# Reading the interface of a minibinder against a TIGR03086 family protein

The target was a TIGR03086 family protein.

Target sequence: MEMFERAASAASELARSVRPEQMGLATPCSEWNVAALLEHMAGGPRYLFGALQVGGESVGRWPEPAVIDAVVSRLGEPGALDRRCLSPAGFEWSVAEAVAGTAMDQLIHTWDLAVALGVDRTLDAEVTDAVVSMFLPQMPDVGRQAGFVGPAVEVGADPSPQDVLLGAMGRDPRR

Starting binder sequence: MRADVRREVRRYLRRIVRLAGKGDYDSASRVARELLKYARENGVRRVDVVRLANEVAAEEGVAPMKIFKLQARIMVSPD

Computed backbone of the complex, before any changes:
Amino acid sequence: MEMFERAASAASELARSVRPEQMGLATPCSEWNVAALLEHMAGGPRYLFGALQVGGESVGRWPEPAVIDAVVSRLGEPGALDRRCLSPAGFEWSVAEAVAGTAMDQLIHTWDLAVALGVDRTLDAEVTDAVVSMFLPQMPDVGRQAGFVGPAVEVGADPSPQDVLLGAMGRDPRR
Amino acid sequence: MRADVRREVRRYLRRIVRLAGKGDYDSASRVARELLKYARENGVRRVDVVRLANEVAAEEGVAPMKIFKLQARIMVSPD
Repeated sequence: MEMFERAASAASELARSVRPEQMGLATPCSEWNVAALLEHMAGGPRYLFGALQVGGESVGRWPEPAVIDAVVSRLGEPGALDRRCLSPAGFEWSVAEAVAGTAMDQLIHTWDLAVALGVDRTLDAEVTDAVVSMFLPQMPDVGRQAGFVGPAVEVGADPSPQDVLLGAMGRDPRR
Repeated sequence: MRADVRREVRRYLRRIVRLAGKGDYDSASRVARELLKYARENGVRRVDVVRLANEVAAEEGVAPMKIFKLQARIMVSPD
């Protein structure tokens, strides 16, 4: 649970810092300005409430901290992680897999948002290690087949683990 | 990680990976719960268990997608 909570909390904290005049800024996602990126990121907790078949709207509106707190609370209930749900690609998987995928999405989009806002883009190293270990064996190829990830970007000499992850997921880490 | 602890973690992971490769996720999950207890008692980080799972899966010829469910469970489970 720590992986998801750290990724999701960092994402919501950065989102809360966005000012109204920044909503039109471009992001590394060529299809999305800041407003569009935030709307996509809000979809993460919404997806997990749906996967658990519980209502989440009554606890607040993302990026309010109560939303992540409520999701984490529900995920901690007995049997929750073993429930089946649909992946974004339409195949069945477990809630545990849905949580891991959402944590990865929140982590990557935290970087995208940080770039757009011109702030520190250093990601949580431990969460990054977890995402690299679980996803890089297959995720970039699966994401490209589904149309969610662009071509890999070559990273420079002696890349950090964060740079390796970003490049594999179609981002230029120097941006 | 001490060499004896690493060997024991890998022994658990071979059982898990073989069961997952056969599609017996119920049995693999039971062994994974035992492994998580062992890892906690010996100060092994969950990310290191996941890394070793990738190594063991490669050694056993089991595709990454077949072990992802167990890796997700290892990483996201409560303490």

All structures, and all judgments of whether a replacement strengthened, weakened or preserved binding, were computed rather than measured.

## The fourth helix and the loop beyond it

The first trial combined V47L, K69Y and A72E, and the binder's predicted hold on the target became far looser. Binder Val47 had rested against target Asp129, Lys69 against target Glu97, and Ala72 against target Ala96 and Glu97. The variant could not be placed reliably. A glutamate beside target Glu97 may have been repelled, but no single replacement could be blamed. The starting design remained the running best.

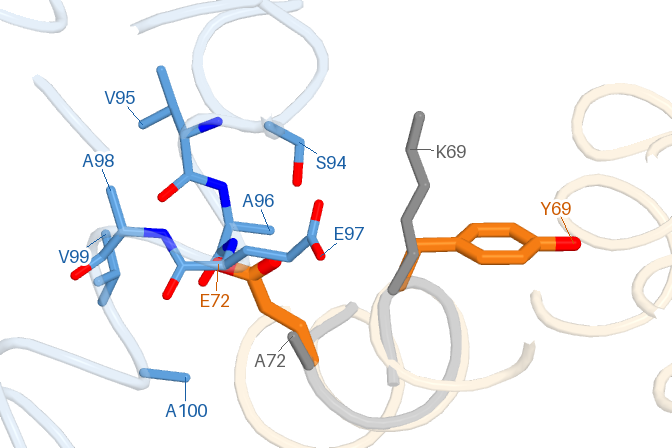
A72E and K69Y overlaid on the earlier pose, with old side chains gray, new ones orange, and target residues, including Ala96 and Glu97, blue. Each close-up shows one of several predicted models, with close polar atoms joined by dashes; some don't hold up in repeat predictions, and the text doesn't count them.

According to the prediction, the S77E variant bound about as well as the running best, and it was not kept. Serine and glutamate alike only grazed target Met1 and Leu81 from this binder loop. Binder Ala72 lost its contact with target Ala96 at no evident cost.

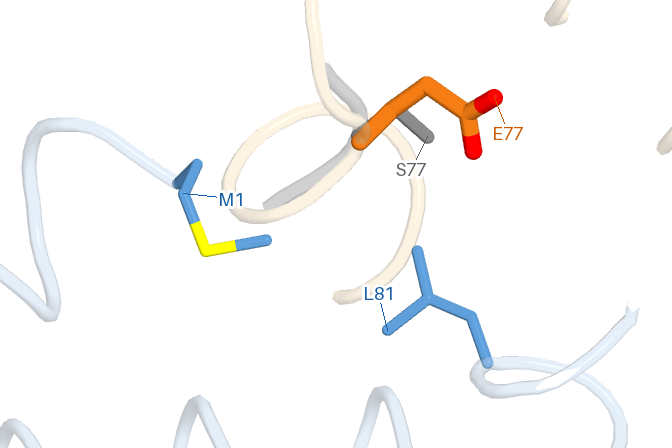
S77E beside target Met1 and Leu81.

Variant V76F was predicted to preserve affinity. Binder Val76, in the fourth helix, nestled among target Leu81, Ala96, Val99 and Ala100, its backbone hydrogen-bonded to that of target Met1. Phenylalanine kept the bond but traded target Leu81 and Ala96 for Met3, Phe4, Ala103 and Met134. One hydrophobic arrangement apparently served as well as the other, and valine stayed.

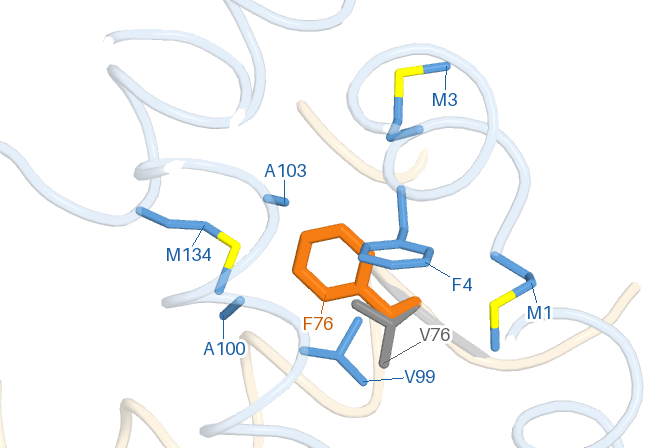
V76F among target Met3, Phe4, Val99, Ala100, Ala103 and Met134.

## Around target Ser133 and Met134

When introduced into the binder's third helix, N54F greatly impaired predicted binding. Binder Asn54 had formed a hydrogen bond to the backbone of target Ser133, which a phenylalanine side chain cannot do. The lost bond or the added bulk could have been responsible, but the modelled complex was too uncertain to tell.

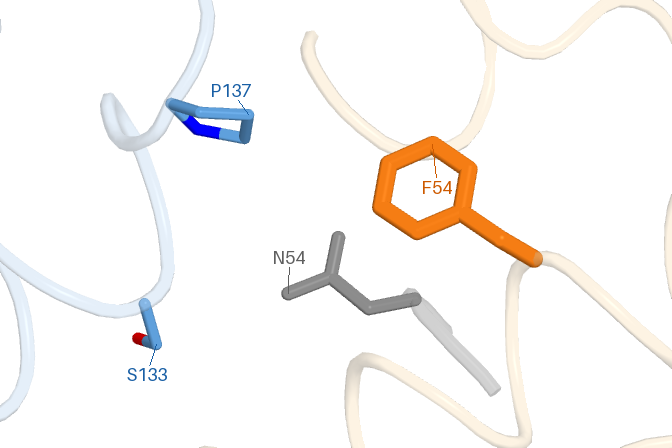
N54F near target Ser133 and Pro137.

Following F68K, the binder was expected to bind far less tightly. From the fourth helix, Phe68 had lain against target Glu97, Met134 and Phe135. Lysine offered a hydrogen bond to the backbone of target Met134 instead, while binder Pro64, Met65 and Arg73 also lost contacts. A flexible, charged chain was probably a poor substitute for a ring covering this largely nonpolar patch.

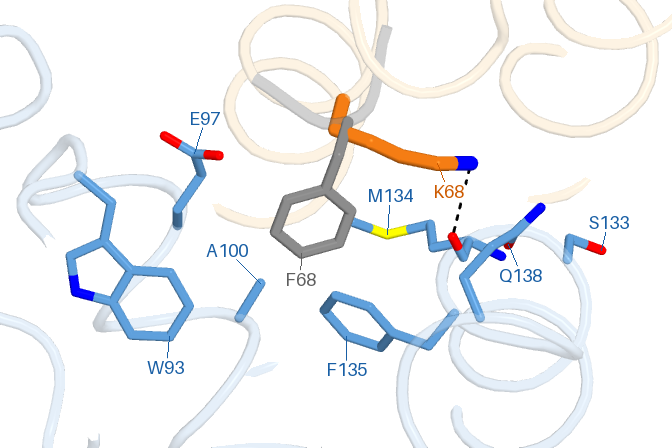
F68K with target Glu97, Met134 and Phe135.

## Around target Met1, Leu81 and Glu97

With S77I introduced, the prediction showed much looser binding. Binder Ser77 had only skirted target Met1 and Leu81, and no dependable complex emerged with isoleucine. Such faint contacts did not explain so large a loss, although the loop may have preferred a polar residue.

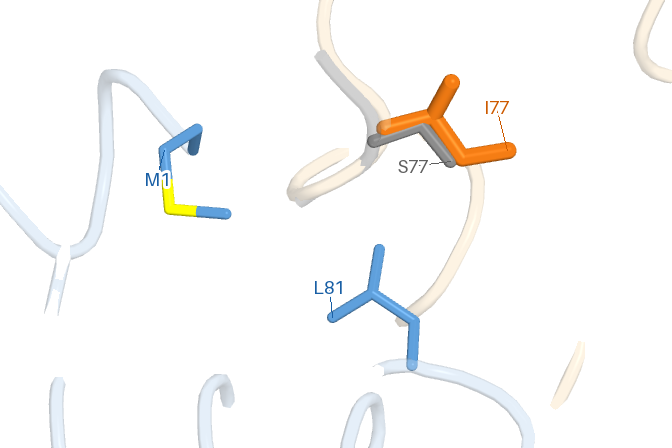
S77I beside target Met1 and Leu81.

The next replacement was V76L, and its computed effect was a looser hold. Leucine retained the backbone bond to target Met1 and still met target Ala96, Val99 and Ala100, but no longer Leu81. Binder Ala72 also parted from target Glu97. Since the larger phenylalanine had been tolerated, shape seemed a likelier cause than size.

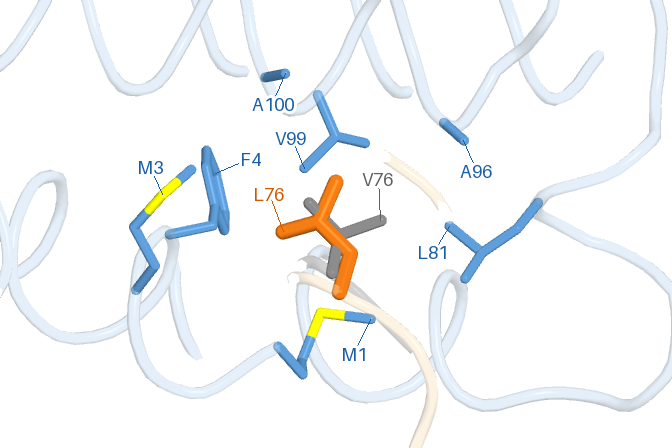
V76L among target Met1, Leu81, Ala96, Val99 and Ala100.

The prediction had the K69P variant binding better than the running best. Binder Lys69, in the fourth helix, had touched target Glu97 but also sat near the positive charge of target Arg84. Proline kept the contact without the charge. Although proline often disturbs helices, relief from repulsion plausibly outweighed any such cost here. K69P was carried forward.

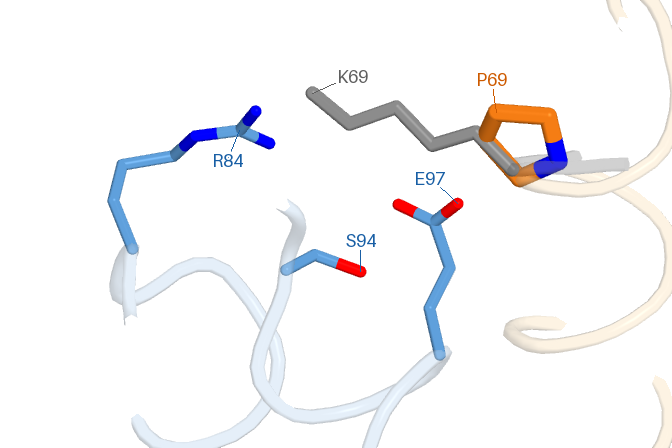
K69P near target Arg84, Ser94 and Glu97.

Variant V76E was classed computationally as affinity-lowering. Glutamate reached target Met3, Phe4 and Val99 and hydrogen-bonded to the backbone of Phe4. It gave up valine's backbone bond to target Met1 and its contacts with target Leu81, Ala96 and Ala100. The new bond probably could not repay the cost of moving a charge from water into hydrophobic surroundings.

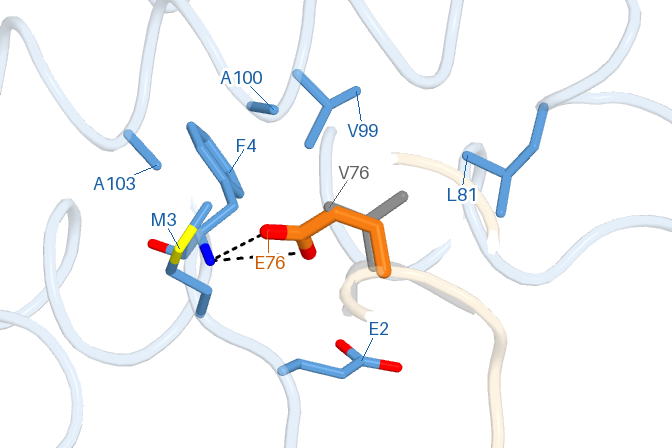
V76E among target Met3, Phe4, Leu81 and Val99.

## The middle of the fourth helix

Introduced together, R51A, A72R and M75V severely impaired predicted binding. Binder Arg51 had formed a salt bridge with target Asp129, Ala72 had sat against target Ala96 and Glu97, and Met75 had spanned target Met3, Ala130 and Met134. The variant had no trustworthy placement, so a lost bridge, crowding and reduced hydrophobic contact all remained possible causes.

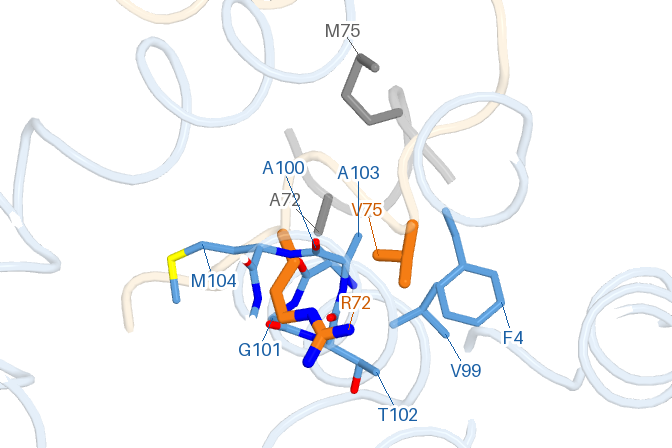
A72R and M75V overlaid on the earlier pose, near target Phe4, Val99, Ala100 and Ala103.

After A72Y alone, the binder was expected to hold the target much less tightly. Alanine's methyl group had fitted against target Ala96 and Glu97, whereas the tyrosine variant could not be positioned with confidence. The helix probably ran too close to the target here to admit a ring.

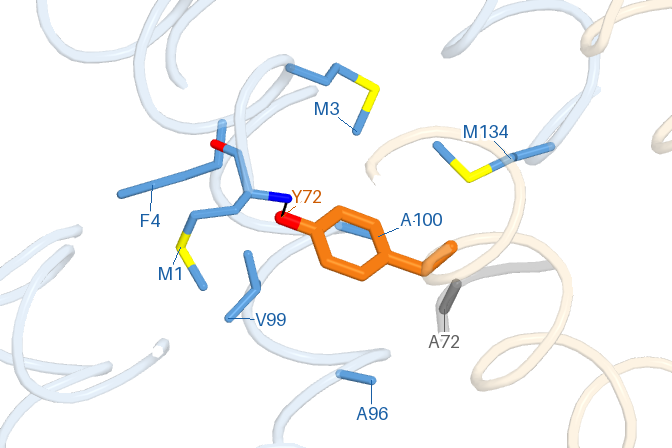
A72Y with target Ala96, Val99, Ala100 and Met134.

Introducing R73L gave tighter predicted binding. Binder Arg73 had touched target Leu81 and formed a salt bridge with target Asp82. Leucine kept the nonpolar contact, while Arg33, in the binder's second helix, took over the bridge. Binder Met65 also reached target Met139, though Pro64 left target Pro137. The gain may have come from pairing leucine with leucine while the target's charge still had a partner. R73L joined K69P in the running best.

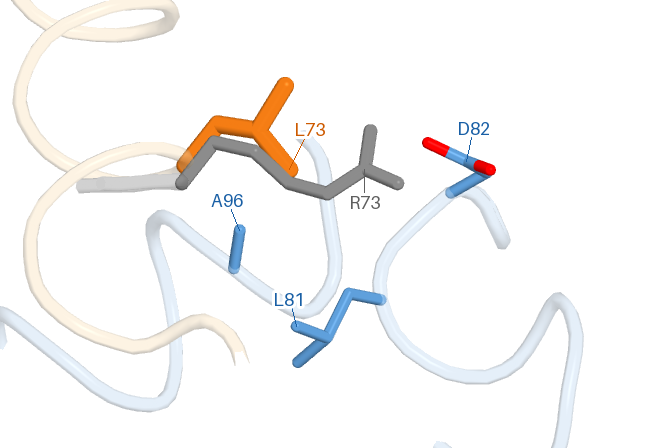
R73L beside target Leu81, Asp82 and Ala96.

The following trial made L73F, and the modelled hold became looser. Phenylalanine leaned on target Leu81 just as leucine had, so the contacts did not explain the difference. The rigid ring may simply have fitted less well.

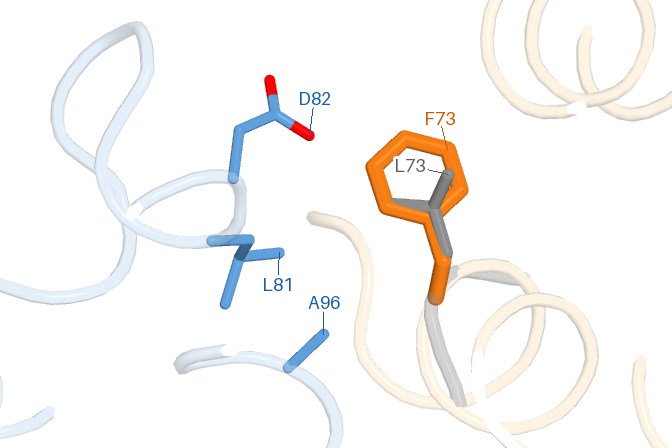
L73F beside target Leu81, Asp82 and Ala96.

A variant carrying V50L, A72L and L73F was predicted to bind far worse than the running best. Binder Val50 had met target Ser133 and Met134, Ala72 target Ala96 and Glu97, and Leu73 target Leu81. Each side chain grew, and no reliable arrangement was found. Crowding at binder position 72 would have matched the tyrosine result, but L73F was already unfavorable and V50L was never tested alone.

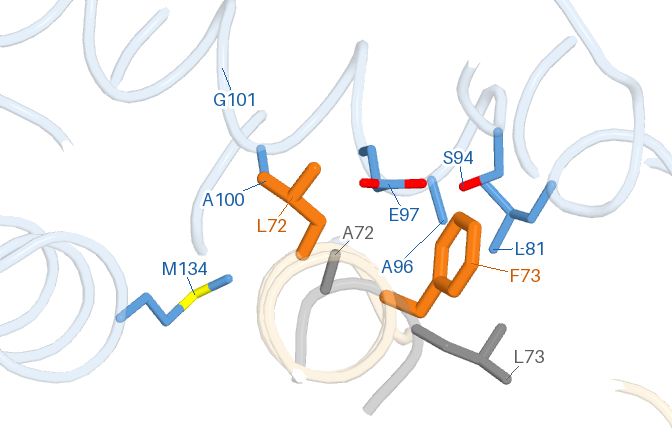
A72L and L73F overlaid on the earlier pose, near target Leu81, Ala96 and Glu97.

The combination of P69N, L73Y and S77L was computed to lower affinity sharply. Binder Asn69 added a hydrogen bond to target Ser94, and Tyr73 bonded to target Asp82 and the backbone of Leu81. However, binder position 77 lost the backbone bond to target Met1 that it made in the running best, Val76 left target Ala100, and Asp79 approached the like-charged target Glu2. New hydrogen bonds often merely replace bonds to water, which may be why they did not compensate.

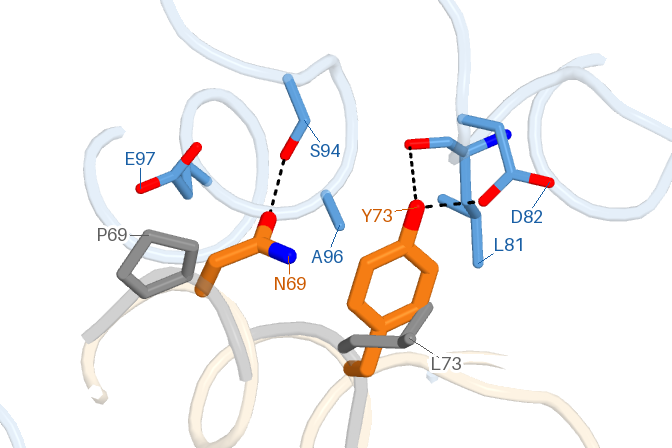
L73Y and P69N with target Leu81, Asp82, Ser94 and Glu97.

## Along the third and fourth helices

When placed in the binder, V47E, A72I and L73K greatly weakened predicted binding. Binder Val47 had adjoined target Asp129, Ala72 target Ala96 and Glu97, and Leu73 target Leu81. The variant's position was uncertain. Repulsion between acidic residues, crowding by isoleucine and a charge beside the target's leucine were all plausible, but could not be separated.

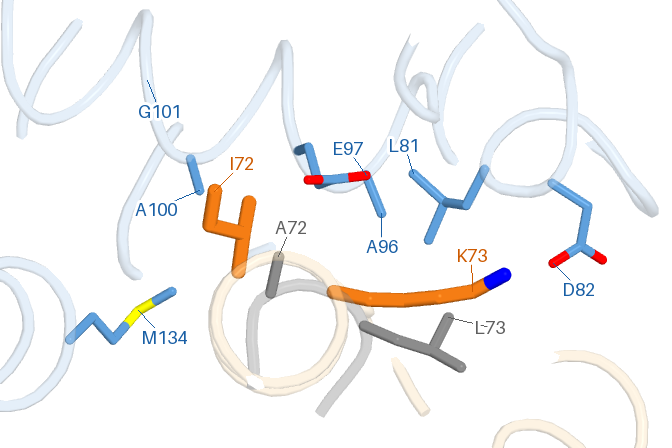
A72I and L73K overlaid on the earlier pose, near target Leu81, Asp82, Ala96 and Glu97.

Following R51K, Q71K and S77E, the binder was expected to bind more tightly. Binder Lys51 preserved the salt bridge to target Asp129. Where binder Gln71 had only brushed the target, Lys71 lay along target Met134 and hydrogen-bonded to its backbone. Binder Glu77 gave up the backbone bond to target Met1, Ala72 left target Ala96, and Met65 reached target Val142. Lys71 offered a tempting explanation, but no variant isolated it. All three replacements were carried forward.

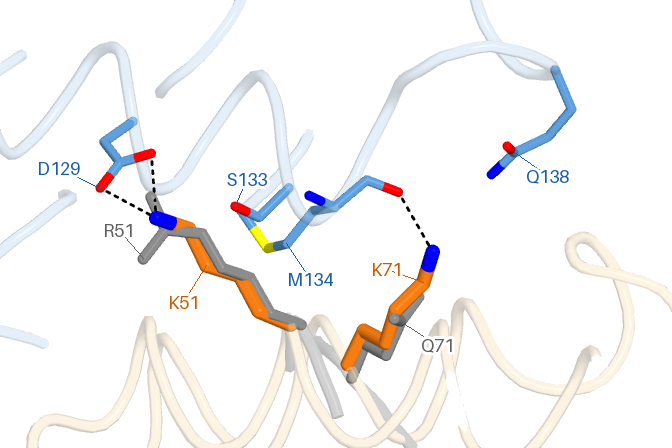
Q71K and R51K with target Asp129, Ser133, Met134 and Gln138.

With M75R, V76R and E77M introduced, the prediction showed far looser binding. Binder Met75 and Val76 had covered a nonpolar surface including target Met3, Val99, Ala100 and Met134, while Glu77 sat at its edge. No convincing complex emerged. Burying arginines there was probably costly, although the loop replacement may also have contributed.

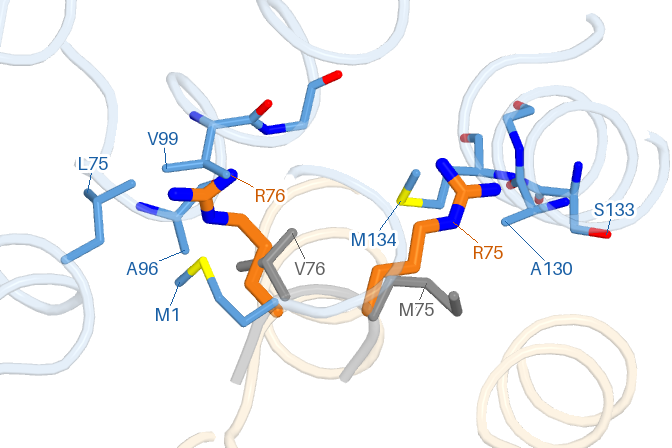
V76R and M75R overlaid on the earlier pose, near target Met1, Val99, Ala100 and Met134.

## The interface as a whole

The best design of the series carried R51K, K69P, Q71K, R73L and S77E. It ranked far above the start in predicted binding, and its interface was modelled with confidence.

Final binder sequence: MRADVRREVRRYLRRIVRLAGKGDYDSASRVARELLKYARENGVRRVDVVKLANEVAAEEGVAPMKIFPLKALIMVEPD

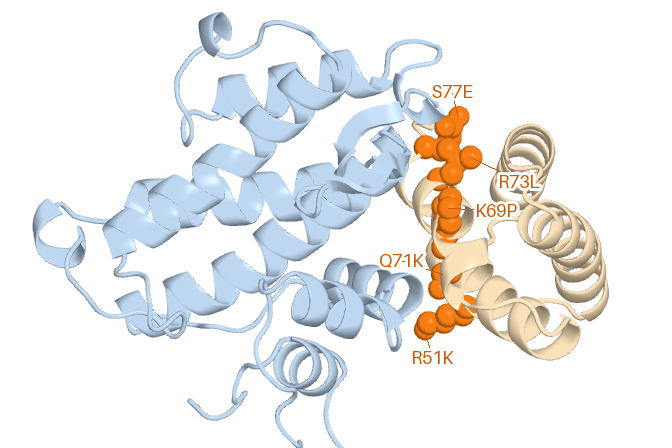
The whole final complex, with the target pale blue, the binder pale orange, and side chains that differ from the start as orange spheres.

The predictions favored a largely nonpolar face on the binder's fourth helix: aromatic Phe68 against target Met134 and Phe135, uncharged Pro69 and small Ala72 against target Glu97, Leu73 on target Leu81, and valine or phenylalanine at position 76 by target Val99 and Ala100. Binder Met65 and Met75 extended this face, though neither was varied alone.

Around it, the favored design had polar anchors: binder Asn54 and Lys71 bonded to the target's backbone, and Lys51 and Arg33 paired with target Asp129 and Asp82, respectively. Serine or glutamate suited binder position 77. In the binder, the predictions argued against a ring at 54 or 73, lysine at 68 or 69, bulk at 72, leucine or a charge at 76, and a hydrophobic residue at 77.